Q: What is the target, and where does the binder sit?

A: It is TsaE, a tRNA threonylcarbamoyladenosine biosynthesis protein from Spirochaetota. The site spans helices, strands and an acidic loop. All structures and outcomes here are computed predictions, untested by experiment.

Q: The target sequence is: MAITCADVSATESLGERIGKASRAGTVIAFRGGLGAGKTAMCRGIARGLGVVEAVTSPSYTLINEYDGDLPFYHFDAYRLSSADEFEQLDVARYFYDDGVCAVEWSERVAAAIPDDAVIVDIEPEADGSRSVRIFGAALEEALS

The starting antibody Fv is: VH: QVQLQESGAELVRPGASVKLSCKASGYTSSVYRINWVKQRPGQGLEWIGNISFYFEEANYNQKFKDKATLTVDKSSNTAYIQLSSPTSEDSAVYYCTRTSRRENYWGQGTTLTVSA VL: DIQLTQSPALMSASPGEKVTMTCSASSSVYVVYWYQQKPRSSPKPWIYLTSKLHSGVPARFSGSGSGTSYSLTISSMEAEDAATYYCQQVRGSSKTFGGGTKLELK

How are residues identified?

A: Numbering is sequential along each chain. Binder residues are marked heavy or light, and the rest are the target's.

Q: Heavy Arg33 rests against Asp115. Is the effect of heavy R33E on affinity positive, negative, or null?

A: Strongly negative, as predicted. The glutamate sits close to Asp115, suggesting charge repulsion. Heavy Asn35 also loses its hydrogen bond there, and heavy Glu57 its salt bridge to Arg31.

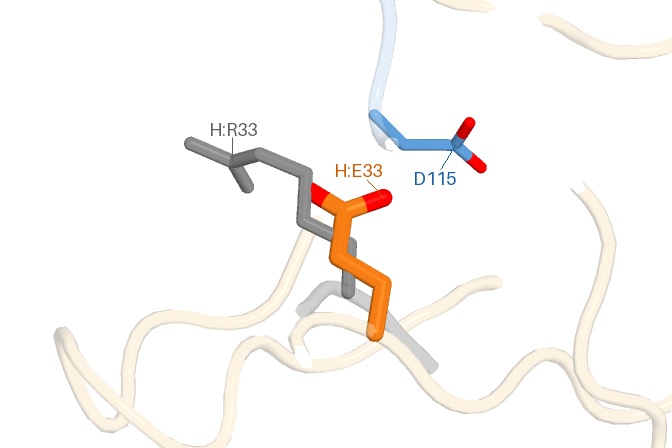
Heavy R33E beside Asp115, with the old side chain gray, the new one orange and target residues blue. Only one of the repeated predictions is pictured each time, with dashes for its possible hydrogen bonds; the text goes by what most predictions agree on, which may be fewer bonds.

Q: Any binding benefit from heavy R33P+N35Q+F55Y with light Y33N? Heavy Arg33 and Asn35 contact Asp115, heavy Phe55 lies against Arg31 and Ile119, and light Tyr33 grazes Tyr96.

A: No predicted benefit, no harm. Of the new residues, only heavy Tyr55 reaches the target, brushing Arg31. Several contacts disappear, including the Arg31 salt bridge, so the even result is unexplained.

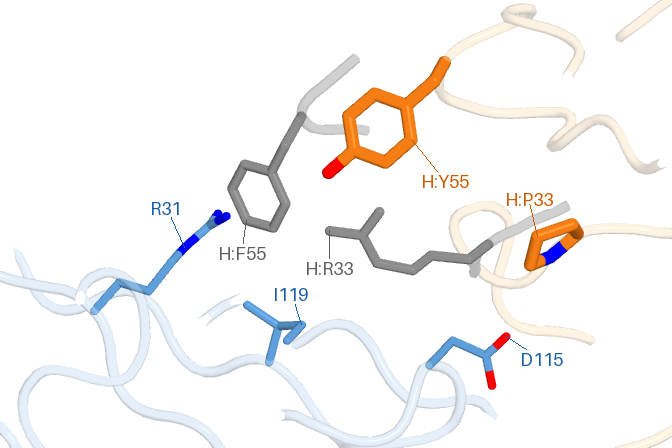
Heavy R33P+F55Y with Arg31, Asp115 and Ile119.

Q: Heavy Ser52 has no stable contact. If heavy S52Y were made, would binding suffer?

A: No, predicted binding improves, and this becomes the running best. The tyrosine lightly touches Arg31, Ile113 and Ile119. It may fill spare room, outweighing the loss of heavy Asn35's bond to Asp115.

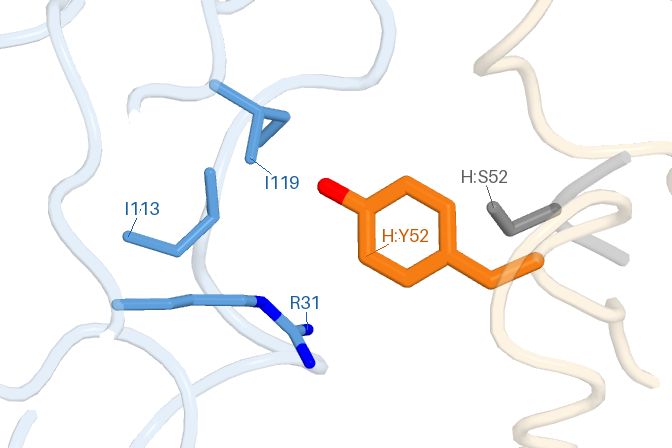
Heavy S52Y with Arg31, Ile113 and Ile119.

Q: Light Ser93 skims Asp84 and Ala111. Could light S93T cost the binder some grip?

A: No, the modelled grip stays as before. Threonine meets Ala83 and Ala111 and hydrogen-bonds to Asp84, but light Val90 leaves Tyr96, perhaps offsetting that. The change is set aside.

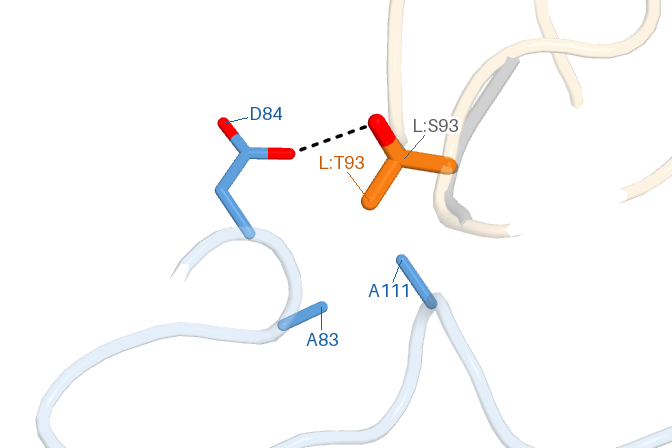
Light S93T with Ala83, Asp84 and Ala111.

Q: Heavy Val31 leans on Phe135. Does the heavy V31S mutant outperform the running best?

A: No, they are predicted to perform alike. Serine keeps that contact, so valine's extra bulk seems dispensable. Hydrogen bonds gained elsewhere bring no clear advantage.

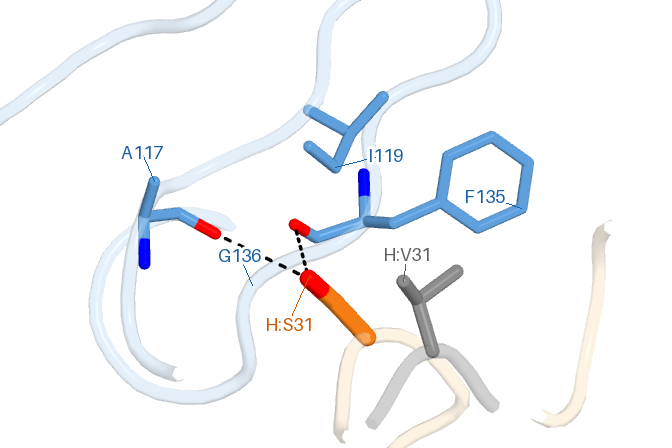
Heavy V31S with Ala117, Ile119, Phe135 and Gly136.

Q: Light Gly92 bonds to Glu87 through its backbone. Is the effect of light G92P positive, negative, or null?

A: Null, by prediction. Proline fits against Glu87, Ala111 and Ala112, but lacks a backbone NH, and light Arg91 loses its bond to Glu87's backbone. Added packing may balance lost hydrogen bonds.

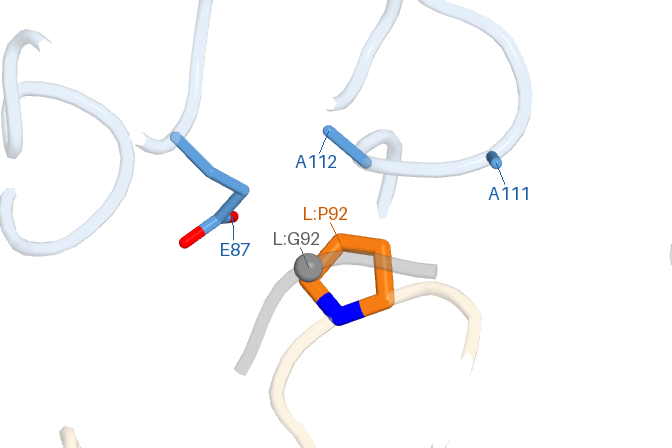
Light G92P with Glu87, Ala111 and Ala112.

Q: Heavy Glu57 forms a salt bridge with Arg31. Any benefit from heavy E57N?

A: None. It is a predicted liability. Neutral asparagine gives up the bridge and merely brushes Ala110, so the charge pair probably helps in this setting.

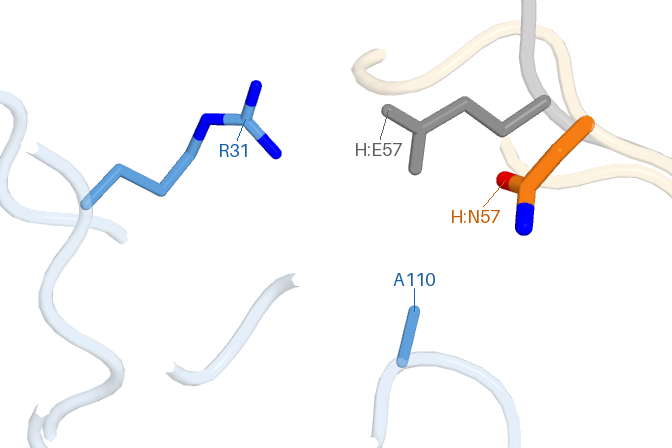
Heavy E57N with Arg31 and Ala110.

Q: Would binding suffer with heavy S29F+R33K+E57V+T99H? Heavy Ser29 grazes Phe135 through Ala137, and heavy Glu57 pairs with Arg31. Heavy Arg33 and Thr99 engage Asp115, the arginine also bonding to the Ala110 and Ile113 backbones.

A: Yes, predicted binding suffers. Lysine keeps Asp115 and Ile113 but loses Ala110, phenylalanine just reaches Glu140, histidine skims Asp115, and valine has no lasting contact. The missing Arg31 bridge is a plausible cause, though not isolated here.

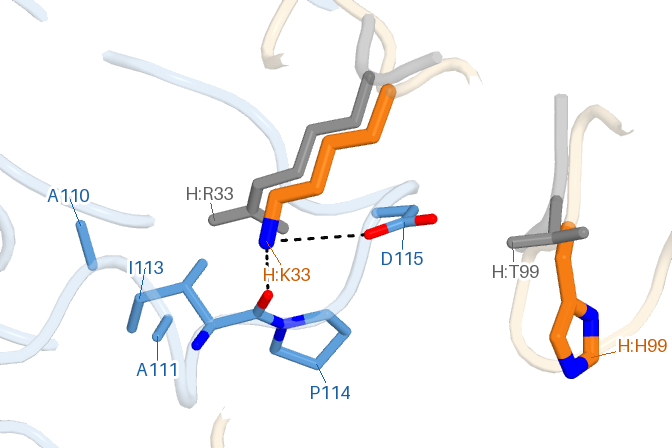
Heavy R33K+T99H with Ala110, Ile113 and Asp115.

Q: Heavy Thr99 hydrogen-bonds to Asp115. Could heavy T99H alone loosen the grip?

A: No, the computed grip holds. Histidine only brushes Asp115, while light Tyr30 gains a bond to Asp90 and light Val90 leaves Tyr96. Threonine's bond seems expendable, but the running best is unchanged.

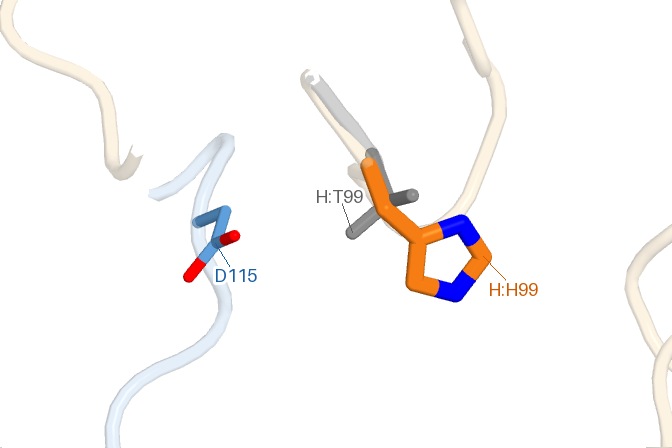
Heavy T99H with Asp115.

Q: Light Tyr33 just reaches Tyr96. Does light Y33R outperform the running best?

A: No, it underperforms in the prediction. Arginine finds no stable target partner. The earlier mutant with asparagine here lost the same touch without penalty, so the contacts don't explain this. Arginine's length or charge may fit poorly within the antibody.

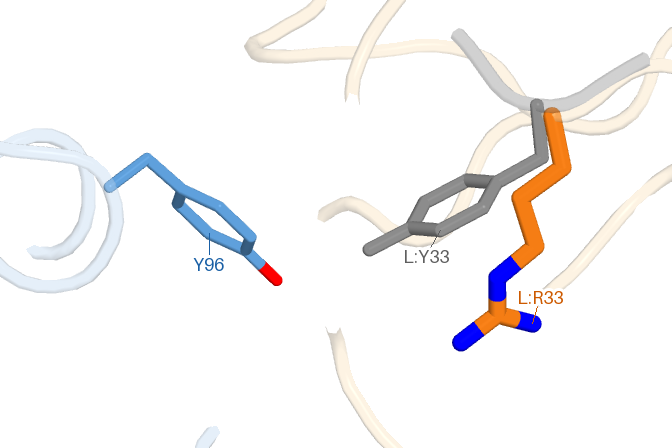
Light Y33R with Tyr96.

Q: What is the effect of heavy V31S+R33K with light Y30H+S93T? Heavy Val31 meets Phe135, and heavy Arg33 holds Ala110, Ile113 and Asp115. Light Tyr30 contacts Glu87, Ala92, Arg93 and Tyr96, while light Ser93 skims Asp84 and Ala111.

A: Positive for predicted affinity, and all four are carried forward. Heavy Ser31 lies against Ile119 and Phe135, and heavy Lys33 keeps both backbone bonds and touches Asp115. Light His30 bonds to Asp90 while retaining Ala92 and Arg93, and light Thr93 meets Ala111 and Ala112. Heavy V31S and light S93T are each neutral alone, so the gain may come from the other two or from the combination.

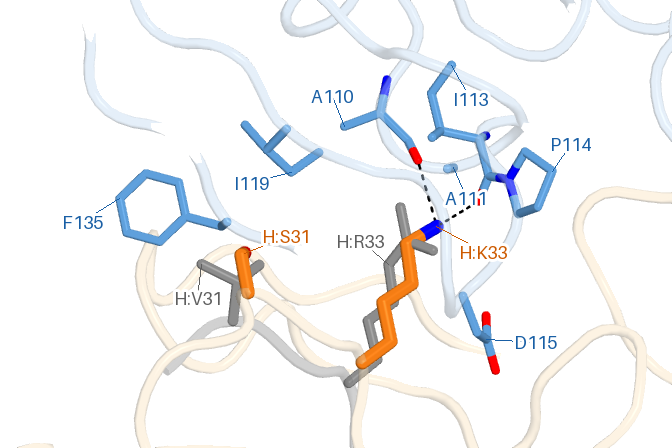
Heavy V31S+R33K with Ala110, Ile113, Asp115, Ile119 and Phe135.

Q: Any benefit from heavy K33R+N50S+Y52K+S100T? Heavy Lys33 holds those backbones beside Asp115, heavy Asn50 grazes Asp115, heavy Tyr52 rests on Ile119, and heavy Ser100 on Asp116.

A: None. It is a large predicted liability, and the binder shifts position. Arginine pairs with Asp115 and threonine keeps Asp116, but the new serine and lysine lose touch with the target, and the Arg31 bridge breaks. Losing the helpful tyrosine may contribute, though no change is isolated.

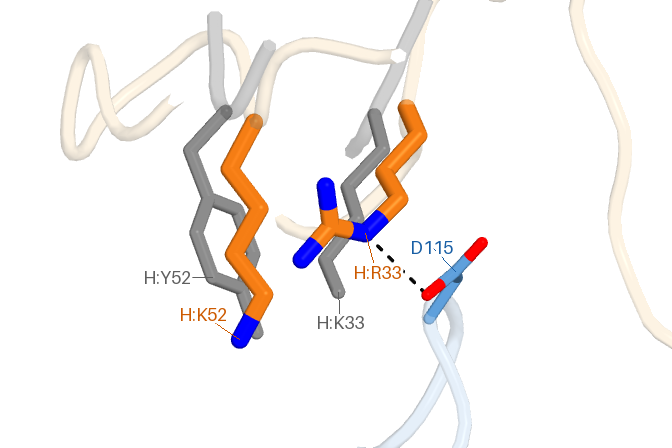
Heavy K33R+Y52K near Asp115, with the old binder laid onto the new pose.

Q: Would binding suffer with heavy Y32M+T99D and light V31T+L49M? Heavy Tyr32 brushes Asp115 and heavy Thr99 bonds to it. Light Val31 sits against Tyr96, which light Leu49 grazes.

A: Yes, it is expected to suffer. Both new light residues contact Tyr96, but heavy Met32 has no firm partner, heavy Asp99 puts negative charge beside Asp115, and heavy Arg101 loses a bridge to Asp98. Repulsion is a likely contributor, echoing heavy R33E.

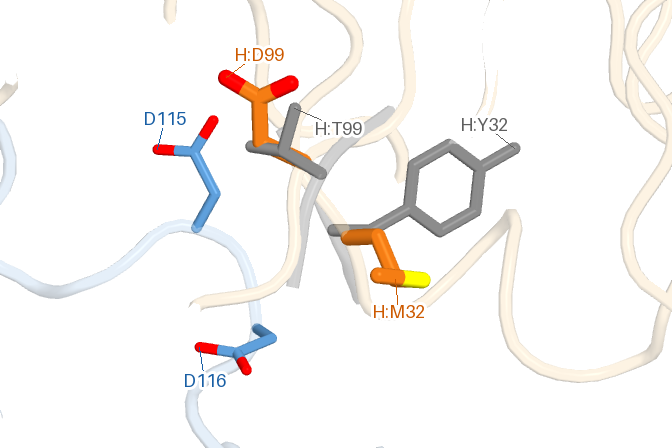
Heavy Y32M+T99D with Asp115 and Asp116.

Q: Heavy Thr99 still bonds to Asp115. Could heavy T99H cost the current running best some grip?

A: No, the modelled grip tightens, and the change is kept. Histidine only skims Asp115 and Asp116, but light His30 settles against Asp90 and light Thr93 bonds to Asp84. Given its earlier neutral result, the benefit seems to depend on the changes adopted since, and may be indirect.

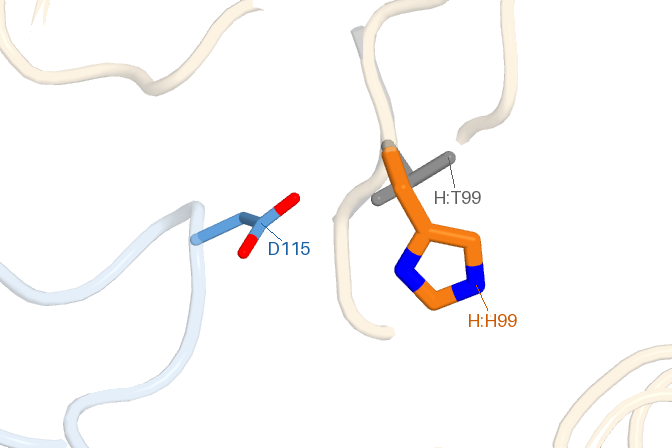
Heavy T99H beside Asp115.

Q: Light Gly92 now only grazes Glu87. Does light G92P outperform this running best?

A: No, predicted binding is alike, so glycine stays. Proline meets Ala112, Ile113 and Pro114, and light Thr93 gains Glu87, but light Arg91 loses packing against Asp90 and Ala92. It again looks like an even trade.

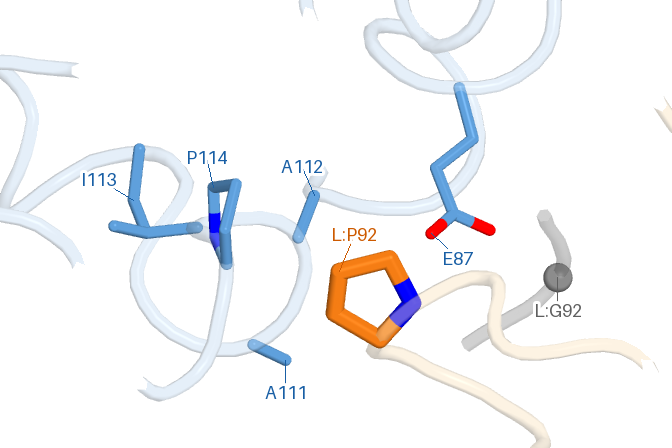
Light G92P with Glu87 and Ala111 through Pro114, the old binder laid onto the new pose.

Q: Is heavy T28I+S29K+F55S+R101K positive, negative, or null? Heavy Thr28 brushes Ala137, heavy Ser29 contacts Ala137 and Glu140, and heavy Phe55 covers Arg31 and Ile119. Heavy Arg101 engages Gly25, Phe95, Asp98 and Asp116.

A: Negative, by prediction. Heavy Ile28 loses contact, while heavy Lys29 and Ser55 keep only faint touches. Heavy Lys101 reaches Gly25 and Tyr96 and bridges to Asp116 instead of Asp98. Lost aromatic packing or arginine's lost bonds could be responsible, but these cannot be separated.

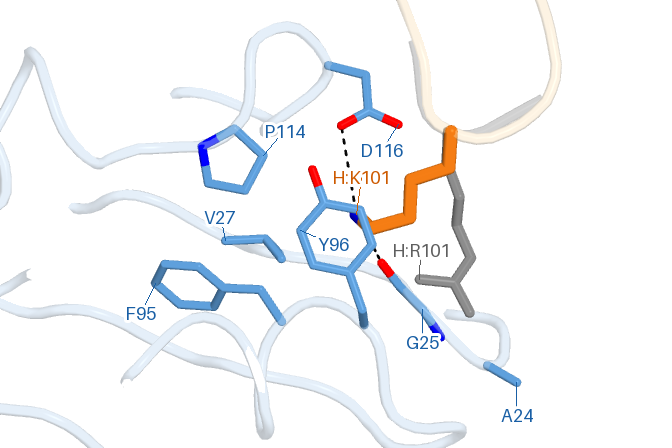
Heavy R101K with Gly25, Phe95, Tyr96, Pro114 and Asp116.

Q: Which design is best overall?

A: The one carrying heavy V31S+R33K+S52Y+T99H and light Y30H+S93T. It is predicted to bind far better than the start, with a confidently modelled interface.

Its sequence is: VH: QVQLQESGAELVRPGASVKLSCKASGYTSSSYKINWVKQRPGQGLEWIGNIYFYFEEANYNQKFKDKATLTVDKSSNTAYIQLSSPTSEDSAVYYCTRHSRRENYWGQGTTLTVSA VL: DIQLTQSPALMSASPGEKVTMTCSASSSVHVVYWYQQKPRSSPKPWIYLTSKLHSGVPARFSGSGSGTSYSLTISSMEAEDAATYYCQQVRGTSKTFGGGTKLELK

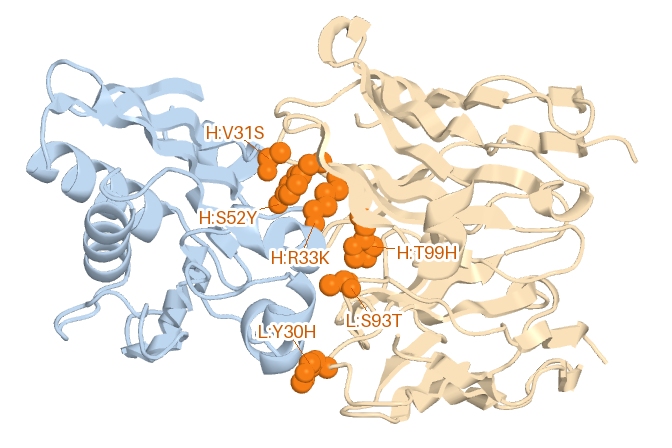
The final complex, with the target pale blue, the binder pale orange and side chains that differ from the start as orange spheres.

Q: What does this target want from a binder?

A: Around Asp115, the predictions favor positive or neutral polar partners: heavy Lys33, Asn35 and Asn50, plus heavy His99 in this combination. Nearby, heavy Arg101 reaches Asp98 and Asp116. Along the strands, they favor aromatic heavy Tyr52, Tyr54 and Phe55 over Ile119 and Phe135, with acidic heavy Glu57 facing Arg31.

On the helical side, light His30, Arg91 and Thr93 supply polar partners for Asp90, Glu87 and Asp84, while hydrophobic light Val31, Leu49 and Val90 surround Tyr96. Many of these roles rest on modelled contacts alone. The predictions argue against acids beside Asp115, removing the charge at heavy 57, and arginine at light 33, and more tentatively against giving up the rings at heavy 52 and 55.